Researcher: The target is a hydrogenase maturation protease from an Acidobacteriota bacterium: MNKSGLTQHDGKALLIGIGNEWRGDDGVGILAARMIREAMIESLTVIEQSGDGAQLMEAWQGAGKVIIIDAMQSGAAPGAFRLMNAGQSPLPANILKGSSHTFGLVEAIELSRALGTLPRELFVYGIEGKQFEIGSALSAEAVKAAETLVAEFQKNV

The starting binder is a nanobody, numbered sequentially along its chain: QVQLVESGGGLVQAGGSLRLSCAVSGRTSSIWSLGWFRQAPGKEREFVAGIRWSSTVAYVADSAKGRFTISRDNAKNSVYLQMDSLKPEDTALYYCAAWTILPRIFGSPSRTEIYWGQGTQVTVSS

The two are predicted to dock like this:
């Protein structure tokens, strides 16, 4: 399994897009990760995950810096960004779609913190979604937010 | 444009098996994910299983976990849903659907579009 090799991080940040592309804007993290990977940013290793906590913990084992991109449903304007530093303090419960699993992103972070295995830097970009019905497409606002985020990463390499 | 044609539905006894096929044609390079959905009369459409086009990562809904397997044949541009240990509650119209990404046009963001097949009926008798 690719994530079993701690040395594969290579001094690069690990970017993980989280989501469920079959449920509307819950796919925005997956879209963003794909777009960032296609931008071929050498300082990043990019992967896609469902948000299952066990898979996340395996993926970020031994990583120094982790960046998560996930959808939000918080009441903010669709397409709005929120950057959260999960390495320093707990994430808000119930606003990130990756936390919809029984054991998801928030639980994986807190378990890793308790075990002393949490990456030193762990950041979460939340993108506010508009629509989350199963079988719906990504909204124009979510797609635009993903494209904006790609441009941000391209500038900062 | 992407076109999807489902086949393989039919009548089967509980405990039996069926294999659904989804033949994909047209602008397949625009596809990023493909999913199987189902809808029983009077119920909302539900997700059954999905697969990412650029990888073989697959997801199966809890109601089908351990019984259904999704797979892809790149040579035939086809996606399959192997359904084993079928139950009467699996009776539904099964749809294949493809998520596509359309390129940016003159300052507009890229858009996703969804293409749906016409569906294939699965009926599981007790």
């Amino acid at each position: 399994m690719n994530k079993s090799g701690l040395t594969q991080h290579d001094g690069k940040a690990l970017l993980i897009g989280i989501g469920n592309e079959w449920r509307g804007d819950d796919g925005v993290g997956i879209l963003a990760a794909r777009m960032i990977r296609e931008a071929m940013i050498e300082s990043l290793t990019v992967i896609e995950q469902s948000g299952d906590g066990a898979q996340l913990m395996e993926a970020w084992q031994g990583a120094g810096k982790v960046i998560i991109i996930d959808a939000m449903q918080s009441g903010a304007a669709p397409g709005a960004f929120r950057l959260m530093n999960a390495g320093q303090s707990p994430l808000p419960a119930n606003i990130l779609k990756g936390s919809s699993h029984t054991f998801g992103l928030v639980e994986a972070i807190e378990l890793s913190r308790a075990l002393g295995t949490l990456p030193r830097e762990l950041f979460v970009y939340g993108i506010e979604g508009k629509q989350f019905e199963i079988g719906s497409a990504l909204s124009a606002e979510a797609v635009k937010a993903a494209e904006t985020l790609v441009a941000e990463f391209q500038k900062n390499v | 444009q992407v076109q999807l044609v489902e086949s393989g539905g039919g009548l089967v006894q509980a405990g039996g098996s069926l294999r659904l096929s989804c033949a994909v044609s047209g602008r397949t390079s625009s596809i990023w994910s493909l999913g199987w959905f189902r809808q029983a009369p009077g119920k909302e459409r539900e997700f059954v299983a999905g697969i990412r086009w650029s990888s073989t990562v697959a997801y199966v809904a809890d109601s089908a976990k351990g019984r259904f397997t999704i797979s892809r044949d790149n040579a035939k541009n086809s996606v399959y849903l192997q359904m084993d240990s079928l139950k009467p509650e699996d009776t539904a119209l099964y749809y294949c659907a493809a998520w596509t990404i359309l390129p940016r046009i003159f300052g507009s963001p890229s858009r996703t579009e969804i293409y749906w097949g016409q569906g294939t009926q699965v009926t599981v008798s007790s």

Modeller: All structures and binding effects here are model predictions, so experiments might show something different.

Researcher: Would the binder mutations Y59→W/P109→Y hurt how it sticks to the target?

Modeller: Yes, they're predicted to hurt badly. In the starting design, Y59 in CDR2 rests against target W22, and P109 in CDR3 against target K144. With both enlarged, no reliable pose emerges, and the blame can't be divided.

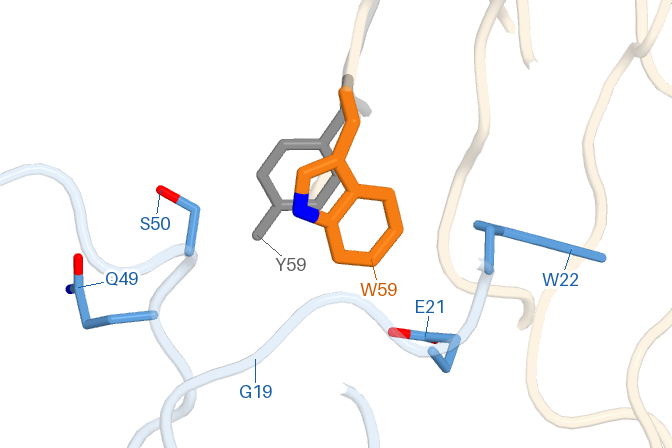
Y59→W near target E21 and W22, with the old side chain gray, the new one orange and target residues blue. Here and below, any dashes link polar atoms that lie close in one sampled model; only those that persist from model to model count as bonds in the text.

Researcher: Does binding survive G50→Y intact?

Modeller: No, predicted binding weakens sharply. The binder's G50, in CDR2, just grazes target W22, and tyrosine leaves no convincing pose. Having no side chain, glycine may leave room that the tryptophan needs.

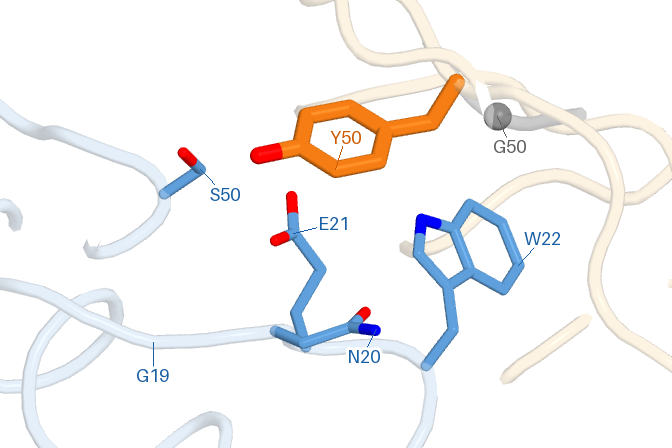
G50→Y near target N20, E21 and W22.

Researcher: Which binds more tightly, G50→L/T112→M or the running best?

Modeller: The running best, by a wide predicted margin. The binder's T112, in CDR3, lies against target L138 and hydrogen-bonds to its backbone. Methionine lacks the hydroxyl and leucine may crowd target W22, so either could explain why no dependable pose appears.

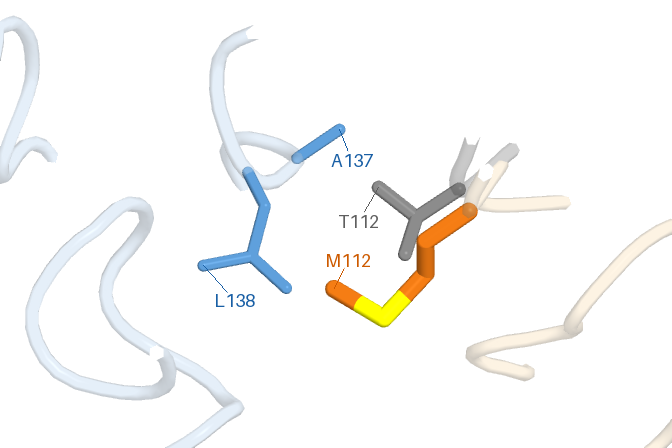
T112→M near target A137 and L138, with the variant laid onto the earlier design's pose.

Researcher: Is T112→S a better binder than the running best?

Modeller: Yes, it's predicted to be better, and becomes the running best. Serine keeps the hydrogen bond and packing at target L138 while shedding a methyl group, which may let the interface settle differently. Binder Y59 gains a hydrogen bond to target E21, binder W99 packs against that glutamate, and binder A97 meets target W22. Binder W32 gives up target E21, I30 and L138.

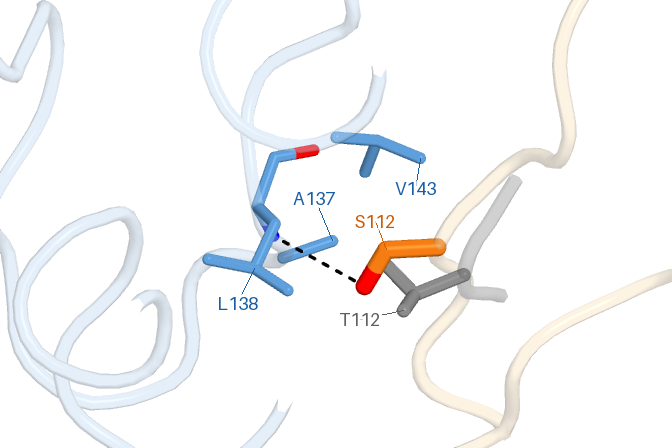
T112→S near target A137, L138 and V143.

Researcher: Would P109→R hurt binding?

Modeller: Yes, it's predicted to hurt. Binder P109 now has no consistent target contact, and arginine only brushes target E147 without forming a salt bridge. The contacts don't explain the loss, though proline's rigidity may help shape CDR3.

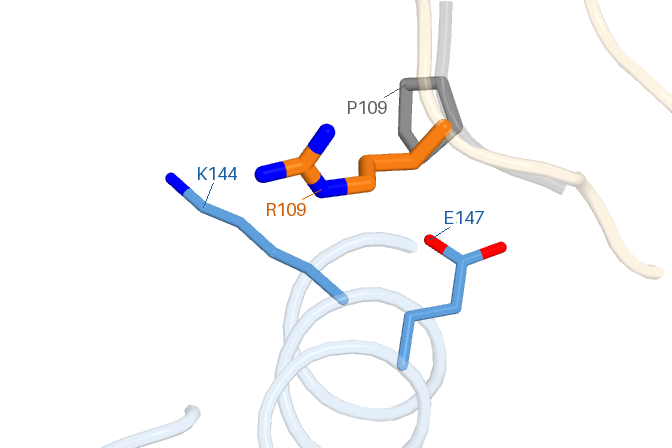
P109→R near target K144 and E147.

Researcher: Does binding hold up with G50→E?

Modeller: No, it's expected to weaken. Where glycine makes no stable contact, glutamate hydrogen-bonds to target W22 but brings a negative charge close to target E21. Binder S33 loses its packing on E21, and binder Y59 its hydrogen bond there. Repulsion probably adds to the cost of filling this space.

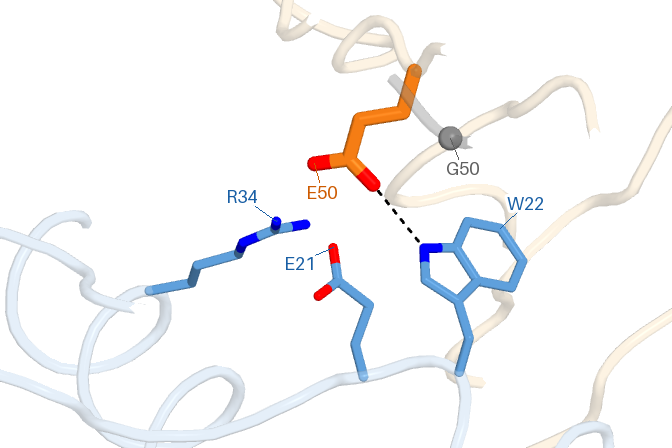
G50→E near target E21, W22 and R34.

Researcher: Compare S112→I with the running best: which binds more tightly?

Modeller: The running best is predicted to be far tighter. Isoleucine removes the hydroxyl at the binder's contact with the target L138 backbone and adds branched bulk, leaving no trustworthy pose. The site seems to suit a small polar side chain.

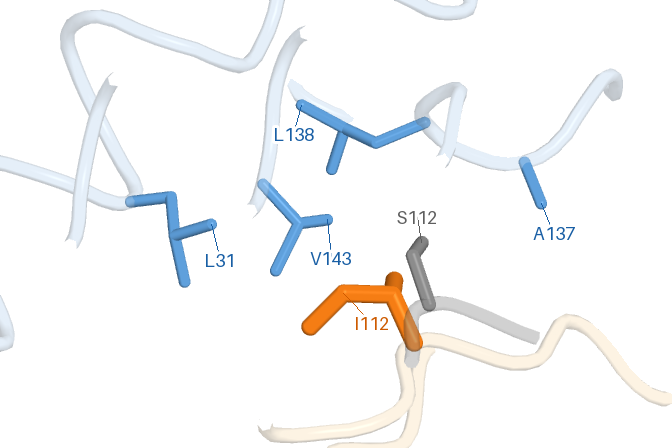
S112→I near target L31, L138 and V143.

Researcher: Does A97→Y make a better binder?

Modeller: No, a much poorer one in the predictions. Tyrosine at this CDR3 position touches target W22, as alanine does, but binder S33 loses that tryptophan. Binder Y59 and W99 also lose their hydrogen bonds to target E21. The larger ring may disturb how that target loop sits.

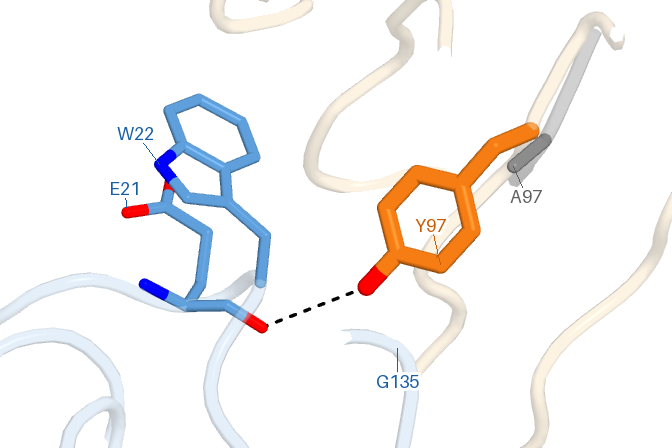
A97→Y near target E21, W22 and G135.

Researcher: Would S110→M/I114→R hurt the binder's grip?

Modeller: Yes, the predicted damage is large. In CDR3, methionine trades serine's hydrogen bond to target E147 for packing against target M35, V143 and E147. Isoleucine spans target W22, G135, S136 and A137, whereas arginine keeps only G135, hydrogen-bonding to its backbone. Binder Y59 and W99 again lose their bonds to target E21. Neither mutation can be singled out.

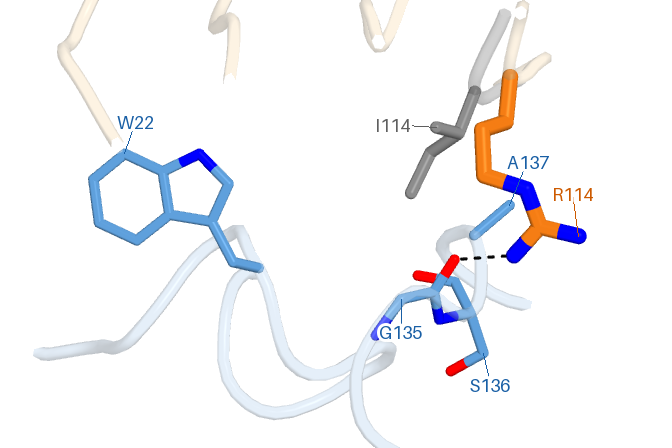
I114→R near target W22, G135, S136 and A137.

Researcher: Does binding survive Y59→R intact?

Modeller: No, modelled binding falls steeply. The binder's tyrosine hydrogen-bonds to target E21 and W22 and packs against the latter. With arginine the pose shifts, leaving it skimming target G135 and S136. Binder R52 loses its salt bridge to E21, and binder S33 and W99 lose contacts there too. A positive charge apparently can't replace the ring and hydroxyl.

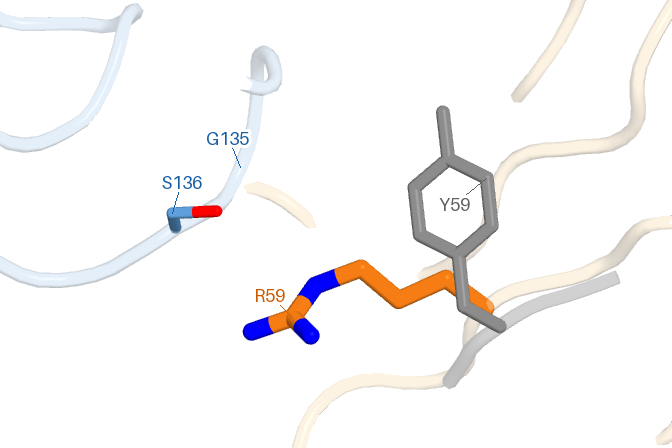
Y59→R near target G135 and S136, with the old binder laid onto the new pose.

Researcher: Which holds the target more tightly, W32→I/G50→S or the running best?

Modeller: The predictions strongly favor the running best. Binder W32, in CDR1, lies against target L31 and R34, with a backbone hydrogen bond to R34; isoleucine retains only the R34 packing. Serine adds packing and a hydrogen bond to target W22, yet binder Y59 and W99 lose their bonds to target E21. Either mutation could be responsible.

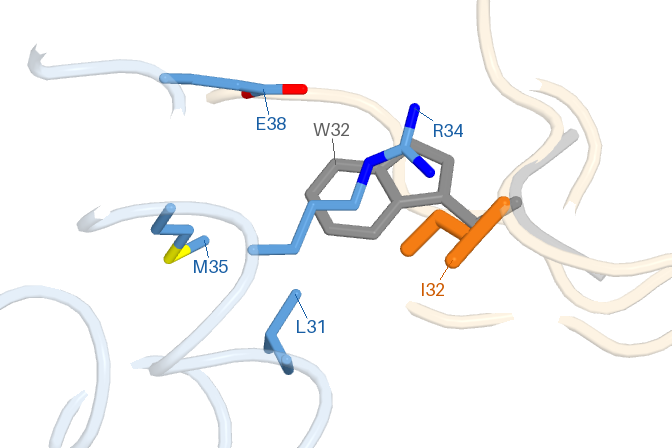
W32→I near target L31, R34 and M35.

Researcher: Is R52→Y/I114→R an improvement on the running best?

Modeller: No, it's predicted to be far poorer. Binder R52, in CDR2, forms salt bridges with target E21 and E48, which tyrosine can't do, and binder I114 again exchanges its hydrophobic side chain for a charged one. No credible pose results, so their effects can't be separated.

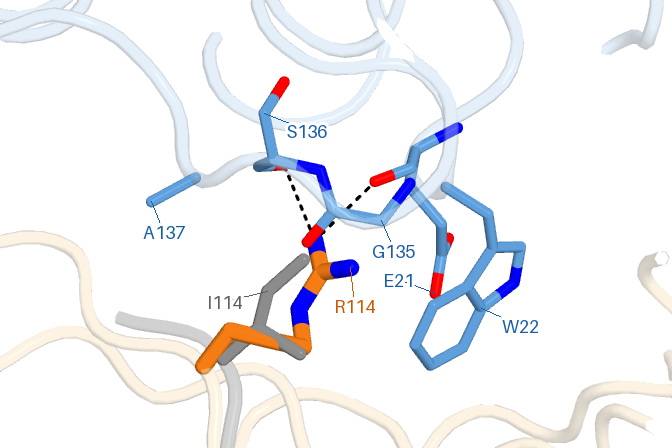
I114→R near target W22, G135, S136 and A137.

Researcher: Would R52→A/A97→G hurt binding?

Modeller: Yes, severely, according to the model. Alanine loses the binder arginine's salt bridges and its packing against target I30, R34 and E48. Glycine hardly reaches target W22, and binder W99 loses its bond to the target E21 backbone. Both mutations remove contacts, and their shares are unclear.

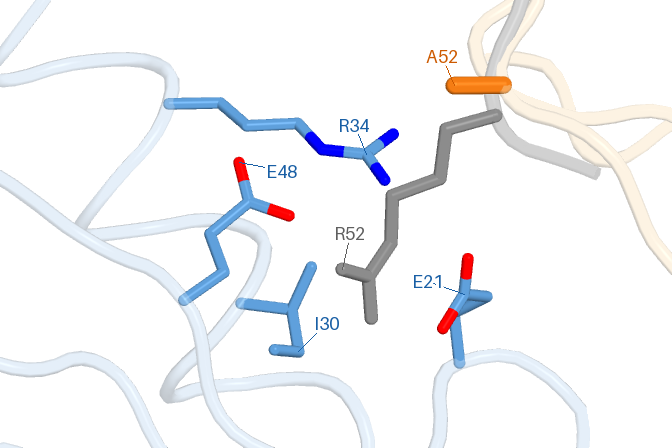
R52→A near target E21, I30, R34 and E48.

Researcher: Does binding come through G35→M intact?

Modeller: No, it's predicted to weaken greatly. Binder G35, in CDR1, only grazes target W22, and methionine gives no reliable pose. Like binder G50, this glycine probably leaves space for the tryptophan.

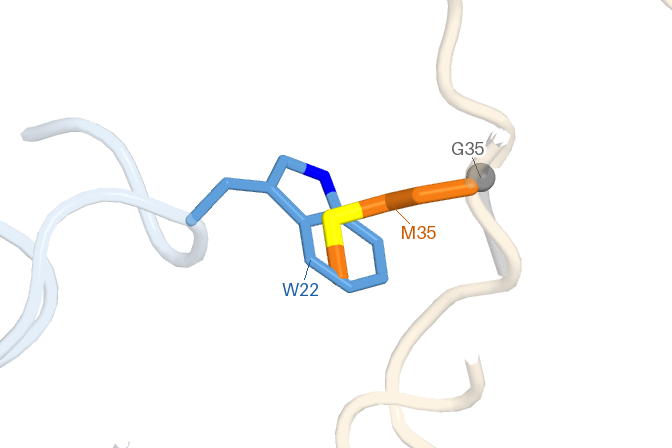
G35→M near target W22, with the variant laid onto the earlier design's pose.

Researcher: Compare R52→N with the running best: which binds more tightly?

Modeller: Neither; their predicted binding looks equivalent, so the running best stays. Asparagine gives up both salt bridges and makes only glancing contact with target R34 and E48. The binder's arginine also sits near the positive charge of R34, so relieving that repulsion may offset the loss.

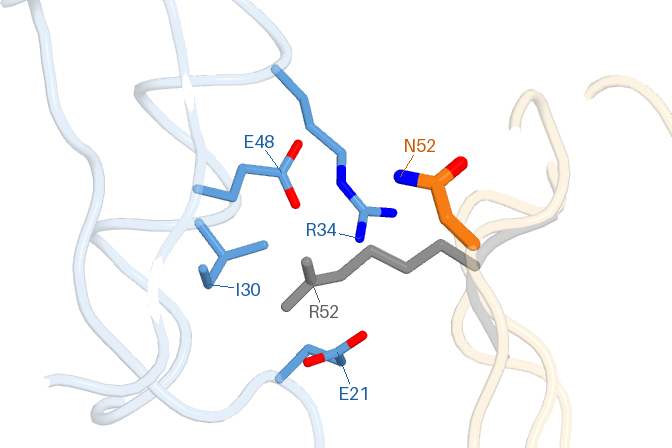
R52→N near target E21, R34 and E48.

Researcher: Is W99→H/S110→Y the better binder?

Modeller: Yes, it's predicted to be better, and becomes the running best, carrying T112→S along. In CDR3, histidine keeps tryptophan's hydrogen bond to the target E21 backbone and its packing on E21 and W22, but releases target I30, L31 and L138. Tyrosine packs against target M35 and E147, with a backbone hydrogen bond to E147 replacing serine's bond. Binder W32 regains target E21 and I30 while losing its bond to R34. The added helix contact may help, but the credit belongs to the pair.

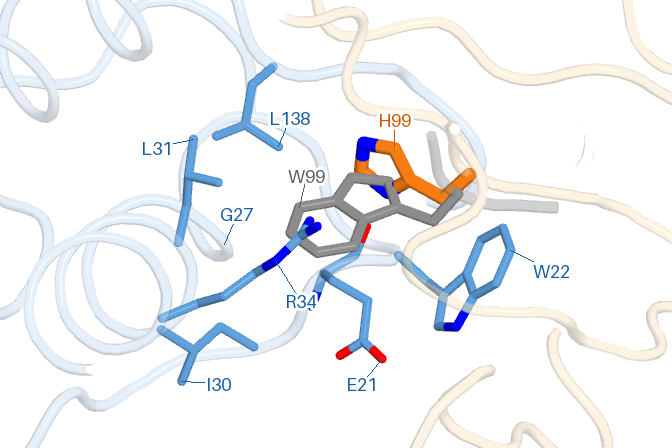
W99→H near target E21, W22, I30, L31 and L138.

Researcher: Would R52→S hurt binding?

Modeller: Yes, it's predicted to hurt. Serine scarcely reaches target E21 and E48, so both salt bridges go, and binder H99 stops packing against E21. Lost charge can't be the whole explanation, since asparagine is tolerated, albeit in the earlier running best.

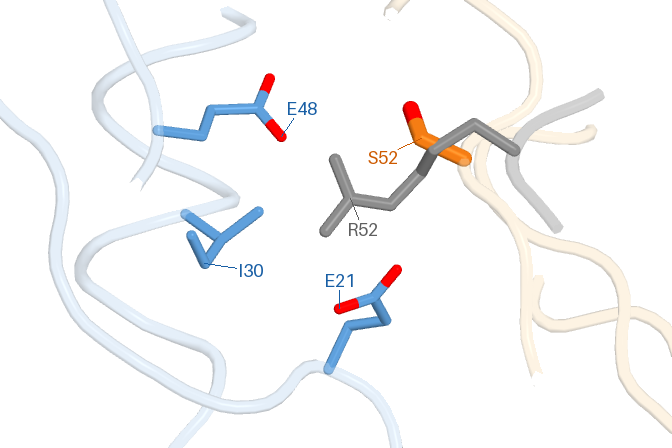
R52→S near target E21, I30 and E48.

Researcher: Does binding survive S112→F intact?

Modeller: No, predicted binding drops sharply. Phenylalanine packs against target L31, L138 and V143 but forfeits the hydrogen bond to the L138 backbone. Binder W32, F47 and R52 gain contacts, yet in CDR3, I101 loses target L31, Y110 its bond to target E147, and I114 target S136. The ring probably displaces its neighbors.

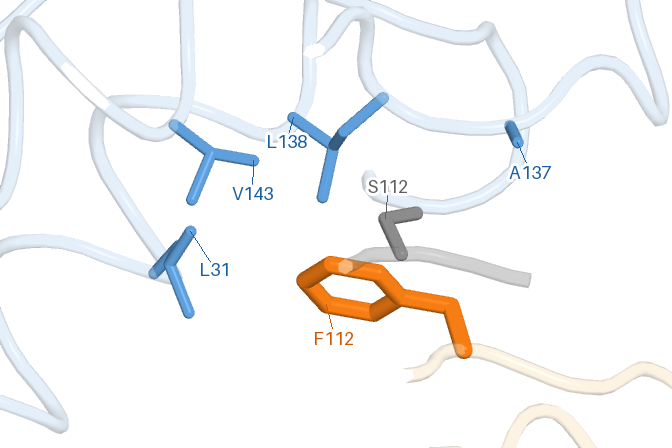
S112→F near target L31, L138 and V143.

Researcher: Which design is best overall?

Modeller: The one carrying W99→H/S110→Y/T112→S. It has a confidently modelled interface and is predicted to bind far better than the start: QVQLVESGGGLVQAGGSLRLSCAVSGRTSSIWSLGWFRQAPGKEREFVAGIRWSSTVAYVADSAKGRFTISRDNAKNSVYLQMDSLKPEDTALYYCAAHTILPRIFGSPYRSEIYWGQGTQVTVSS

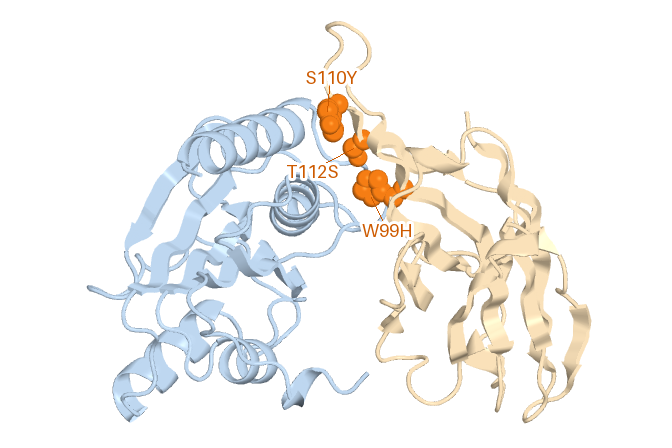
The final complex, with the target pale blue, the binder pale orange and side chains that differ from the start as orange spheres.

Researcher: What does this target want from a binder?

Modeller: The predictions favor a close fit around the target's E21 and W22 loop. Binder S33, Y59 and H99 hydrogen-bond to E21, while aromatic F37, F47 and Y59 pack against W22, helped by small A97 and with glycines at 35 and 50 apparently leaving room. Binder R52 pairs with target E21 and E48, though asparagine may serve.

Along the target's helices, they favor large or hydrophobic side chains: binder W32 and I101 against target L31, and Y110 against target M35 and E147, which also pairs with binder R104. The target's G135 to L138 loop suits hydrophobic I114 and a small hydroxyl-bearing residue at binder position 112, preferably serine.

They disfavor bulk at binder positions 35, 50, 97 and 112, negative charge beside target E21, and arginine replacing binder Y59 or P109. New contacts don't appear to pay when they cost the hydrogen bonds to target E21 or L138.